# A Two-Helix Minibinder on a Costars Family Protein: Reading the Interface Swap by Swap

The surface this binder covers is a helix flanked by loops. It offers greasy patches, a few acidic side chains and one prominent arginine. It belongs to a Costars family protein from a eukaryote, and a 74-residue minibinder lies across it with two helices.

Target sequence: MNVEEEVGRLKEEIRRLGQQQQDGSCKVKFGVLFNDDRCANIFEALVGTLRAAKKRKVVTYDGELLLQGVHDNVEITLLPSAAAPA

Starting binder sequence: SEARRRELLRELERYLAAYGFTSAAREELLAEIERDPNGSPARRRYRERHARFLRKNMRYFRREIEEILRELAQ

Backbone model:
């Protein structure tokens, strides 16, 4: 799965697991994504996918390399422009 | 360039620290599994899932480290 495809799947999973905000963004904690069995099967390395999505301005979050057991409470925001279907 | 080299060294340090932390966490988790292989089904599933995530992260970090080292050698 290429990085563009993984970023697209990441958007879908954030929408599924997160909470929609009034401004059109969607928010989810890293620990929620990390502990989800479906995400475990989709992504080769979730930390890498998140970093690629951040560089592409699809998501934003504090930090760079999110580690299990350390950054579980870091909030990931799917940005409104990236959350729109078209 | 000097700016690019400094950026690569910062990235290298970041990935090396992440790799070391992840490697230590995986070794501890595997040792815990070996000490208690017949734990509850829920605990076993949790540990196996996390061991898999840690392994995948180590593979990703190693690839990034190798790429940085290759660029620094140019």
């Amino acid at each position: 799965m290429n990085v563009e495809e993984e970023v697209g799947r990441l958007k879908e999973e954030i929408r599924r697991l997160g909470q929609q905000q009034q401004d059109g963004s969607c928010k989810v904690k890293f620990g929620v994504l990390f502990n989800d069995d479906r995400c475990a099967n989709i992504f080769e390395a979730l930390v890498g996918t998140l970093r690629a999505a951040k560089k592409r301005k699809v998501v934003t979050y504090d930090g760079e390399l999110l580690l299990q057991g350390v950054h579980d409470n870091v909030e990931i925001t799917l940005l409104p422009s990236a959350a729109a279907p078209a | 360039s000097e700016a690019r080299r400094r950026e690569l060294l910062r990235e290298l340090e970041r990935y090396l620290a992440a790799y070391g932390f992840t490697s230590a966490a995986r070794e501890e988790l595997l040792a815990e599994i070996e000490r208690d292989p017949n734990g509850s089904p829920a605990r076993r599933r949790y540990r196996e899932r996390h061991a898999r995530f840690l392994r995948k992260n180590m593979r990703y970090f190693r690839r990034e480290i190798e790429e940085i080292l290759r660029e620094l050698a140019q």

On the target, Phe34, Asp37, Ala40, Val47 and Arg51 lie in helices, while Glu44, Leu65, Leu67, Gln68 and Val70 lie in loops. In the starting binder, helix 1 brings Glu11, Arg14, Tyr15 and Phe21, and helix 2 brings a long row from Arg49 to Phe61. Structures and binding effects here are all computed predictions; none has been measured in a laboratory.

The starting binder is the first template. Each variant is compared with the current template and replaces it only if predicted to be better.

## E11R, Y15F, R59A, F61M

Q: Could E11R, Y15F, R59A and F61M together boost the avidity of the binder for the target?

A: No, they likely reduce binding, and by a large margin. The template stays. In it, Glu11 forms a salt bridge with target Arg51, Tyr15 hydrogen-bonds to Arg51 and packs on Leu65, Arg59 pairs with Glu44, and Phe61 packs on Val47, Leu65 and Leu67. The variant has no reliable predicted placement, so its new contacts can't be read. One plausible factor is that Arg11 would set positive charge against Arg51.

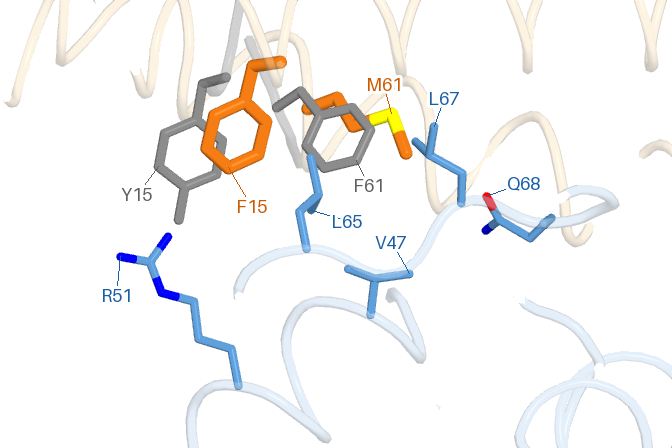
Close-up of F61M and Y15F, with the old side chains gray, the new ones orange, and target residues Val47, Arg51, Leu65, Leu67 and Gln68 blue. Dashes in these pictures mark polar contacts in a single prediction; the discussion ignores those that don't recur across predictions.

## G39A, N57D

Q: For the variant with G39A in the loop and N57D on helix 2, what is the direction of any change in binding?

A: No directional change is predicted, so the template stays. Residue 39 has no steady contact with the target before or after. Asn57 hydrogen-bonds to target Gln68, and Asp57 does the same. Both side chains are polar and similar in size, which probably explains why so little changes.

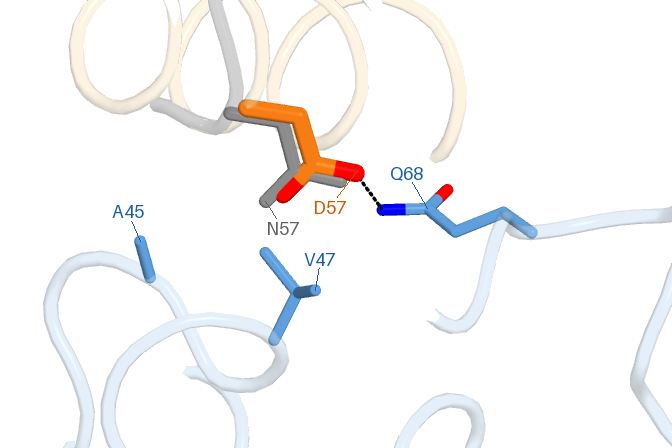
Close-up of N57D, with target residues Ala45, Val47 and Gln68.

## R14Q, F53R, L54V

Q: How does the variant with R14Q, F53R and L54V compare with the template?

A: It probably underperforms the template by a wide margin, and the template stays. Yet Arg53 looks busy: it packs on Phe34, Asn35 and Ala40, hydrogen-bonds to the backbone of Phe34 and Asn35, and forms a salt bridge with Asp37. Val54 still packs on Gln68. Gln14, however, only grazes Leu65, where Arg14 packed on target Glu64 and Leu65. Elsewhere, Lys56 loses its packing on Glu44, Tyr60 on Val47 and Phe61 on Leu65. Those losses may outweigh what Arg53 gains.

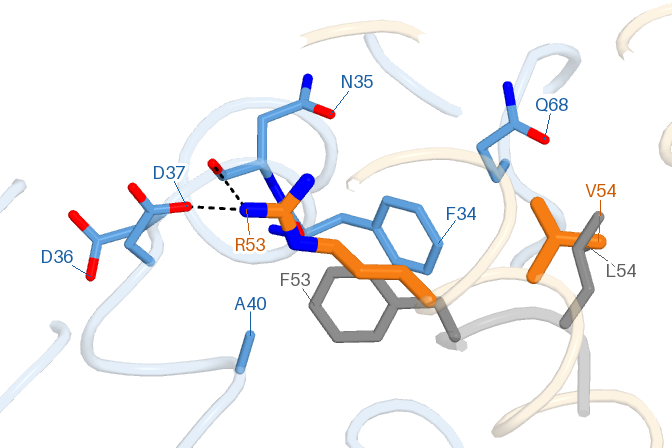
Close-up of F53R and L54V, with target residues Phe34, Asn35, Asp36, Asp37, Ala40 and Gln68.

## Y46M, F53H, L54A, N57D

Q: True or false: Y46M, F53H, L54A and N57D, all on helix 2, would boost the binder's affinity for the target?

A: True, affinity is predicted to go up, and this variant becomes the template. His53 packs on Phe34 and Ala40 just as Phe53 did. The other swaps give contacts away: Met46 loses a marginal touch on Asn35, Ala54 no longer packs on Gln68, and Asp57 trades its hydrogen bond to Gln68 for slight contact with Ala45 and Val47. The listed contacts don't explain the gain, and no single swap can claim it.

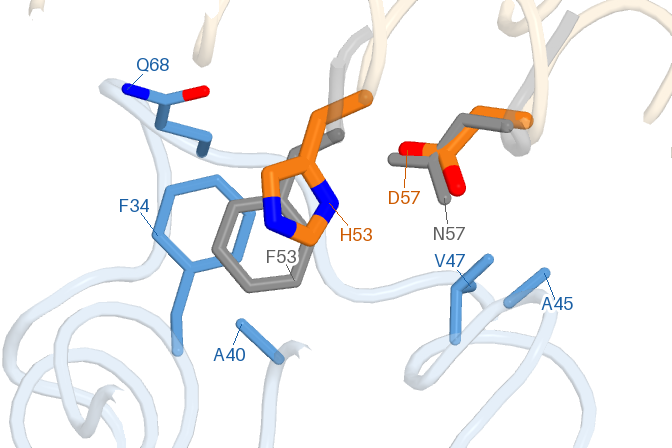
Close-up of F53H and N57D, with target residues Phe34, Ala40, Ala45, Val47 and Gln68.

## R14M, H53V

Q: Could R14M on helix 1 with H53V on helix 2 boost the avidity of the binder for the target?

A: Yes, the pair likely boosts binding, and it becomes the template. Met14 keeps the packing on target Glu64 and Leu65 while removing a positive charge that sat close to Arg51, which may help. Val53 keeps Ala40 but lets go of Phe34. Nearby, Arg10 gains a salt bridge with target Glu64 and Lys56 a hydrogen bond to the backbone of Phe43, while Phe21 loses its packing on Leu67. The two swaps' shares can't be separated.

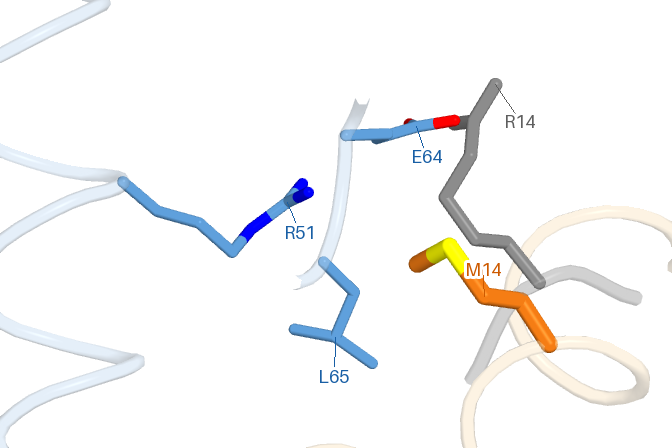
Close-up of R14M, with target residues Arg51, Glu64 and Leu65.

## Y15E, K56F, D57N, F61I

Q: For the variant with Y15E, K56F, D57N and F61I, which way does binding move?

A: Downward: binding is predicted to deteriorate badly, and the template stays. Its Tyr15 bonds to Arg51 and packs on Leu65, Lys56 hydrogen-bonds to the backbone of Ala40 and Phe43 and lies against Glu44, and Phe61 packs on Val47, Leu65 and Leu67. Asp57 makes only light contacts. No trustworthy pose emerges for the variant. Phe56 cannot supply the charge or side-chain hydrogen bonds of Lys56, which may contribute.

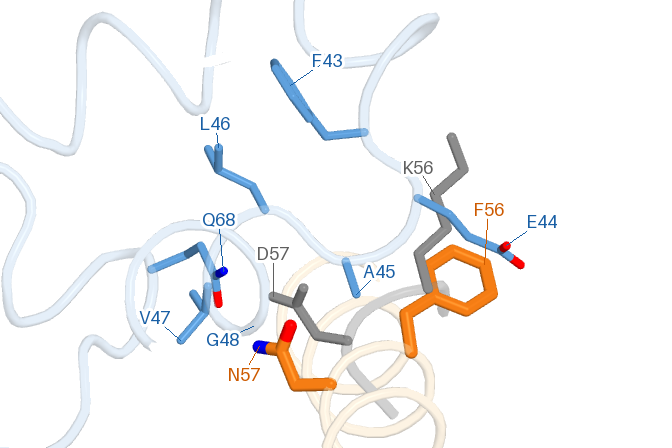
Close-up of K56F and D57N, with target residues Phe43, Glu44, Ala45, Leu46, Val47, Gly48 and Gln68.

## Y15A, T22S, V53I, F61I

Q: How does the variant with Y15A, T22S, V53I and F61I compare with the template?

A: It probably underperforms the template by far, and the template stays. Tyr15 and Phe61 both pack on Leu65 in the template, Val53 packs on Ala40, and Thr22 just brushes Leu67. The variant's binding position is too uncertain to show what replaces them. Two aromatic rings disappear at once, a likely part of the problem, though the blame can't be divided.

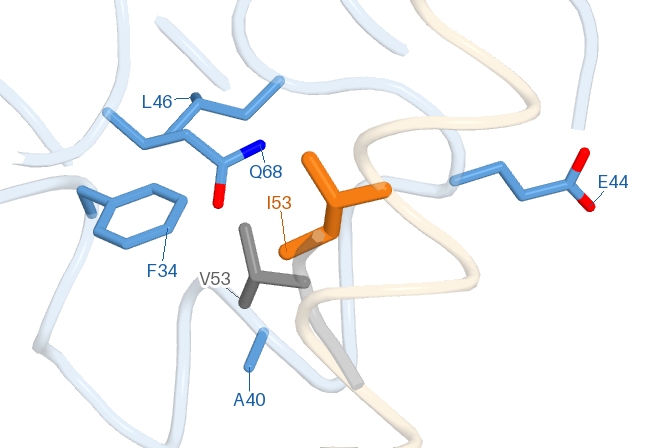
Close-up of V53I, with target residues Phe34, Ala40, Glu44, Leu46 and Gln68.

## F21Y, R63K

Q: True or false: F21Y on helix 1 with R63K on helix 2 would boost the binder's affinity for the target?

A: False; affinity is predicted to stay level, and the template stays. Tyr21 packs on Val70 as Phe21 did, presumably because the aromatic ring is retained. Arg63 has only a faint contact with Glu44, and Lys63 has no steady one, so little is at stake there.

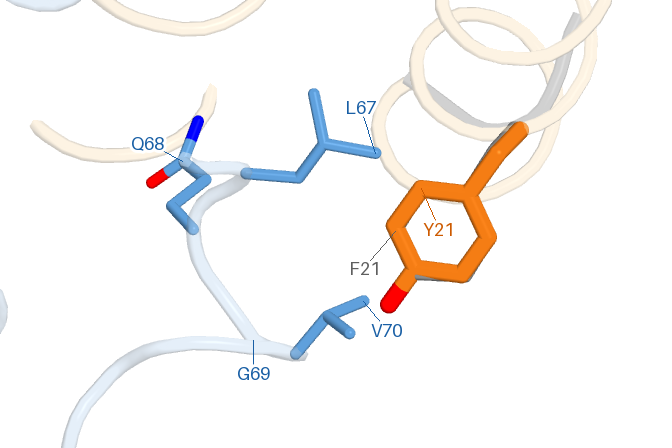
Close-up of F21Y, with target residues Leu67, Gln68, Gly69 and Val70.

## A25L

Q: Could A25L, a single swap on helix 1, boost the avidity of the binder for the target?

A: Yes, it likely boosts binding, and it becomes the template. Ala25 has no steady contact with the target, while Leu25 packs on Gln68. The longer side chain probably reaches a surface that alanine leaves uncovered. Ala54 also gains a hydrogen bond from its own backbone to Gln68, and Asp57 now packs on Val47. Because this swap stands alone, the predicted gain is its own.

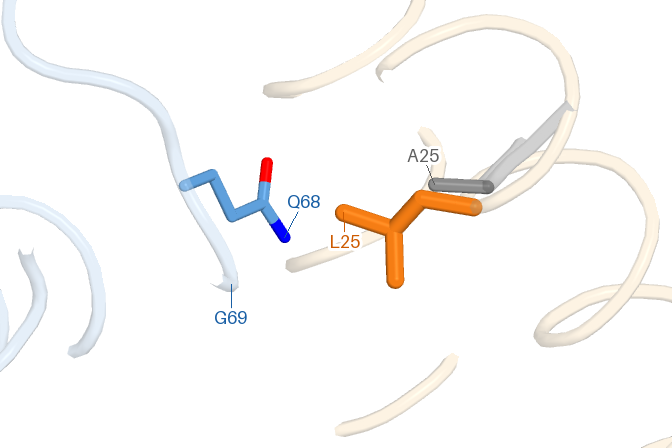
Close-up of A25L, with target residues Gln68 and Gly69.

## R52S, A54L, R59K

Q: For the variant with R52S, A54L and R59K on helix 2, what is the direction of any change in binding?

A: Downward: binding is predicted to deteriorate, and the template stays. Arg52 holds a salt bridge with Asp37 and a hydrogen bond to Asn41; Ser52 has no steady contact. Serine carries no charge to pair with Asp37, a likely cost. Leu54 packs on Gln68, but Leu25 stops doing so. Lys59 gains a salt bridge with Glu44, and His50 a hydrogen bond to Gln68, while Arg49 loses packing on Asn35 and Ala40.

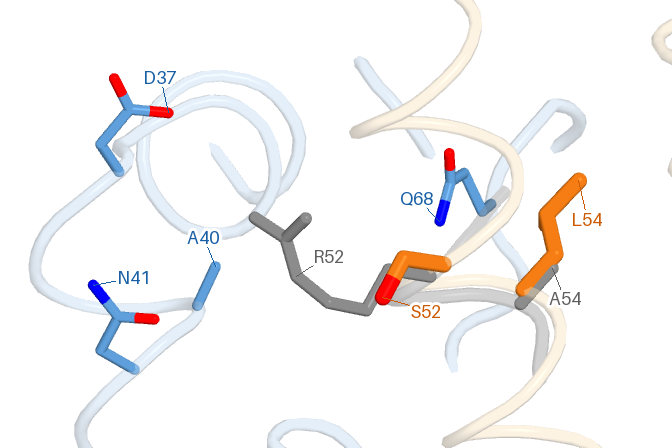
Close-up of R52S and A54L, with target residues Asp37, Ala40, Asn41 and Gln68.

## V53H, F61L

Q: How does the variant with V53H and F61L compare with the template?

A: It probably underperforms the template, which stays. His53 packs on Phe34 and Ala40 and hydrogen-bonds to the backbone of Phe34, though Val53's packing on Gln68 is gone. Leu61 merely grazes Leu65, whereas Phe61 packs on Val47, Leu65 and Leu67. Losing the aromatic ring at 61 may matter more than the contacts gained at 53, but the two swaps come together.

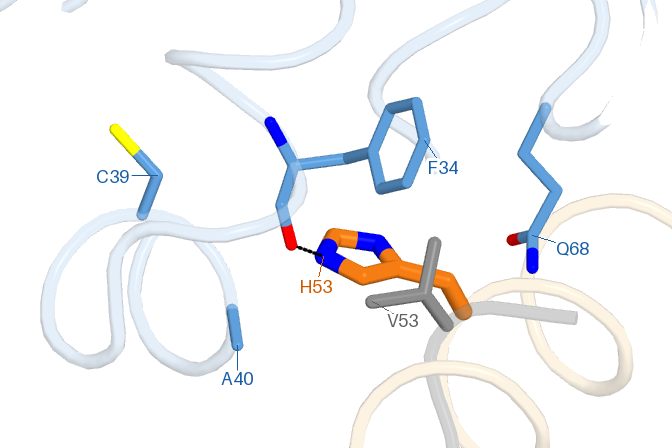
Close-up of V53H, with target residues Phe34, Cys39, Ala40 and Gln68.

## T22Y, R52T, V53N

Q: True or false: T22Y, R52T and V53N would boost the binder's affinity for the target?

A: False; affinity is predicted to go down sharply, and the template stays. Tyr22 does gain ground, packing on Leu67 and Gln68 and hydrogen-bonding to the backbone of Leu66 and Gln68. Glu11 also regains its salt bridge with Arg51. But Thr52 drops both the Asp37 salt bridge and the Asn41 hydrogen bond, and Asn53 scarcely meets Ala40. The lost charge at 52 may be one cause.

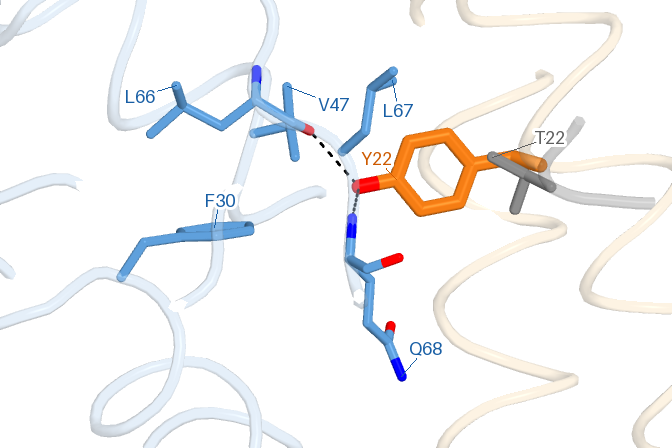
Close-up of T22Y, with target residues Phe30, Val47, Leu66, Leu67 and Gln68.

## Y15F, F21H, F61H

Q: Could Y15F, F21H and F61H together boost the avidity of the binder for the target?

A: Yes, they likely boost binding, and this variant becomes the template. Phe15 loses the hydrogen bond to Arg51 but packs on Arg51 and Leu65, while Tyr60 picks up a hydrogen bond to Arg51 and Glu11 a salt bridge. His21 packs on Leu67 and Val70 and hydrogen-bonds to the backbone of Gln68. His61 touches Val47 and Leu65 only lightly. All three positions stay aromatic, which may help the swaps fit; their separate effects are unknown.

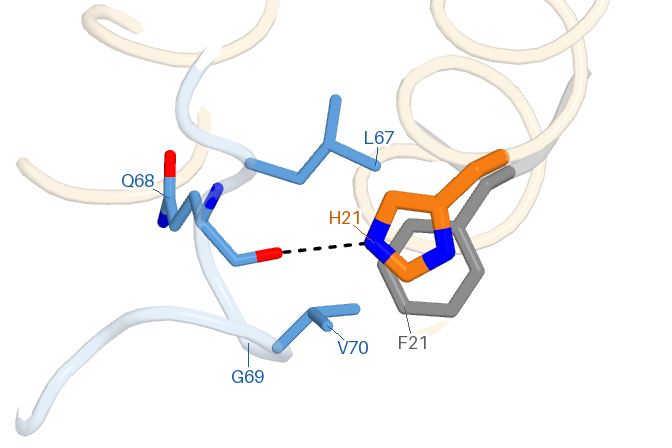
Close-up of F21H, with target residues Leu67, Gln68, Gly69 and Val70.

## M14K, F15I, A54L, E64D

Q: For the variant with M14K, F15I, A54L and E64D, which way does binding move?

A: Downward: a severe loss of binding is predicted, and the template stays. There, Met14 packs on target Glu64 and Leu65, Phe15 packs on Arg51 and Leu65, and the binder's own Glu64 forms a salt bridge with Arg51. The variant can't be placed with confidence. Lys14 would return positive charge to Arg51's neighborhood, a possible contributor.

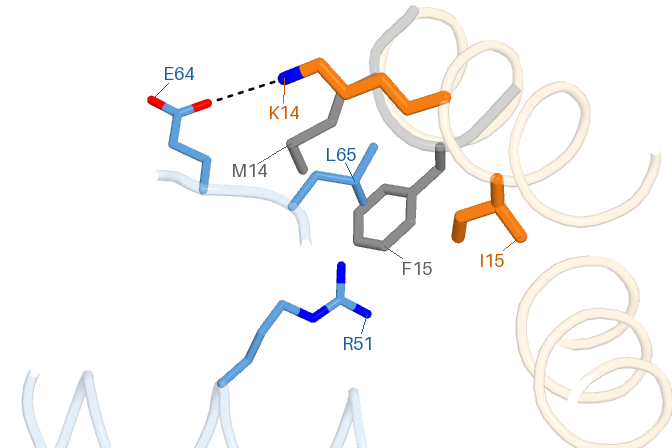
Close-up of M14K and F15I, with target residues Arg51, Glu64 and Leu65.

## M14I, A54E, D57L, Y60W

Q: How does the variant with M14I, A54E, D57L and Y60W compare with the template?

A: It probably underperforms the template by a wide margin, and the template stays. Leu57 packs on Phe34, Ala45 and Val47, and Trp60 adds Leu65 to Tyr60's packing on Ala45, Val47 and Gly48. But Trp60 lacks Tyr60's hydrogen bond to Arg51, Ile14 keeps only Leu65, and Arg10 loses its salt bridge with target Glu64. Glu54 has only slight contacts. Extra greasy packing may not repay the lost polar links.

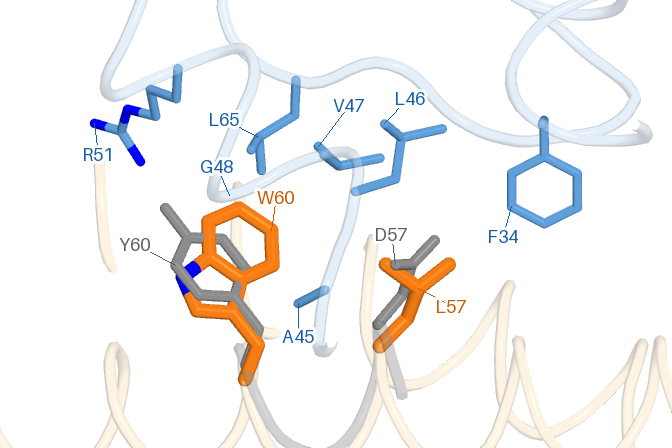
Close-up of Y60W and D57L, with target residues Phe34, Ala45, Leu46, Val47, Gly48, Arg51 and Leu65.

## R52A, A54S, K56L, E64M

Q: True or false: R52A, A54S, K56L and E64M would boost the binder's affinity for the target?

A: False; affinity is predicted to go down by a large amount, and the template stays. Ala52 loses the hydrogen bond to Asn41. Leu56 loses those to the backbone of Ala40 and Phe43, and Met64 loses the salt bridge with Arg51. Ser54 gains a hydrogen bond to Gln68. Three charged side chains become uncharged, which probably costs more than Ser54 returns.

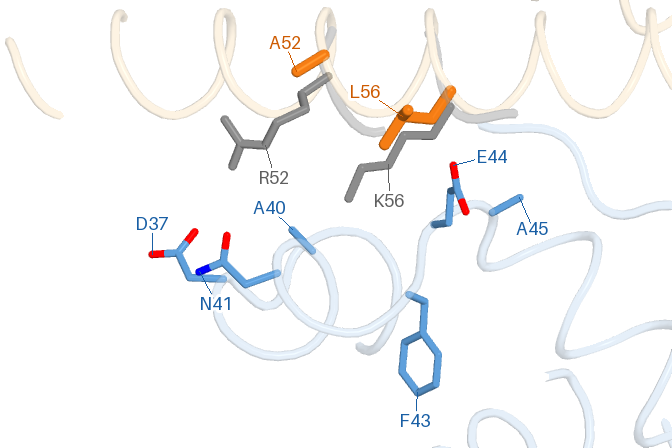
Close-up of K56L and R52A, with target residues Asp37, Ala40, Asn41, Phe43, Glu44 and Ala45.

## M14Y, L25P, A54M, R59K

Q: Could M14Y, L25P, A54M and R59K together boost the avidity of the binder for the target?

A: No, they likely reduce binding heavily, and the template stays. Its Met14 packs on target Glu64 and Leu65, and Leu25 on Gln68; Ala54 and Arg59 contribute little. The variant yields no dependable pose. Proline generally disfavors a helix interior, so Pro25 may disturb helix 1, though the other swaps could share the blame.

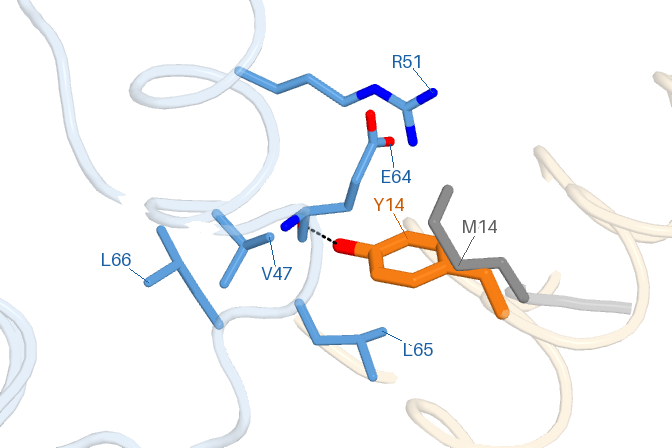
Close-up of M14Y, with target residues Val47, Arg51, Glu64, Leu65 and Leu66.

## The best design

The overall best is the template set by Y15F, F21H and F61H, which also carries R14M, A25L, Y46M, F53V, L54A and N57D. It is predicted to bind far better than the starting binder.

Final binder sequence: SEARRRELLRELEMFLAAYGHTSALREELLAEIERDPNGSPARRRMRERHARVARKDMRYHRREIEEILRELAQ

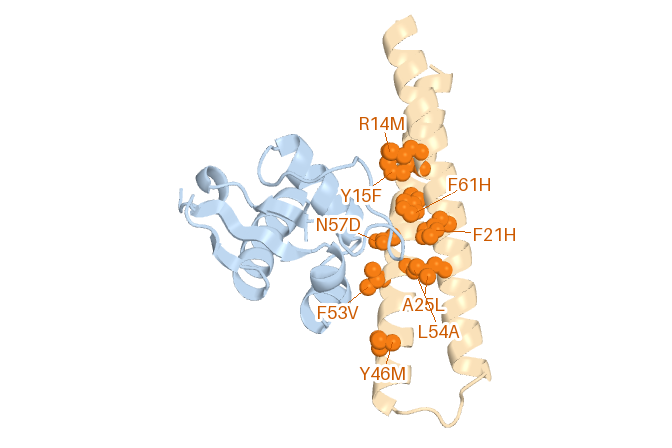
The whole final complex, with the target pale blue, the binder pale orange, and side chains that differ from the start shown as orange spheres.

## What this target wants from a binder

On helix 1, the predictions favor an aromatic side chain at 15, against Arg51 and Leu65, and at 21, near Leu67 and Val70. Methionine suits position 14 best so far; glutamine, lysine, isoleucine and tyrosine all appear in losing groups. Leucine at 25, covering Gln68, is the clearest lesson because it was tested alone.

On helix 2, the predictions favor keeping Arg52 near Asp37 and Asn41, Lys56 by Glu44 and the backbone of Ala40 and Phe43, and Tyr60 over Ala45, Val47 and Gly48. Arg49 and His50, never varied, also hold Asp37 and Phe34. Valine at 53 and alanine at 54 belong to the best design, but neither was isolated. At 61, phenylalanine and histidine fare better than methionine, isoleucine or leucine, so an aromatic ring seems to matter there.

Arg51 appears to want acidic partners, Glu11 and the binder's Glu64, and extra positive charge beside it is best avoided. So is trading the charged side chains at 52, 56 and 64 for uncharged ones. Most of these swaps were grouped, so these are leanings, not rules. Added contacts alone don't guarantee a better prediction.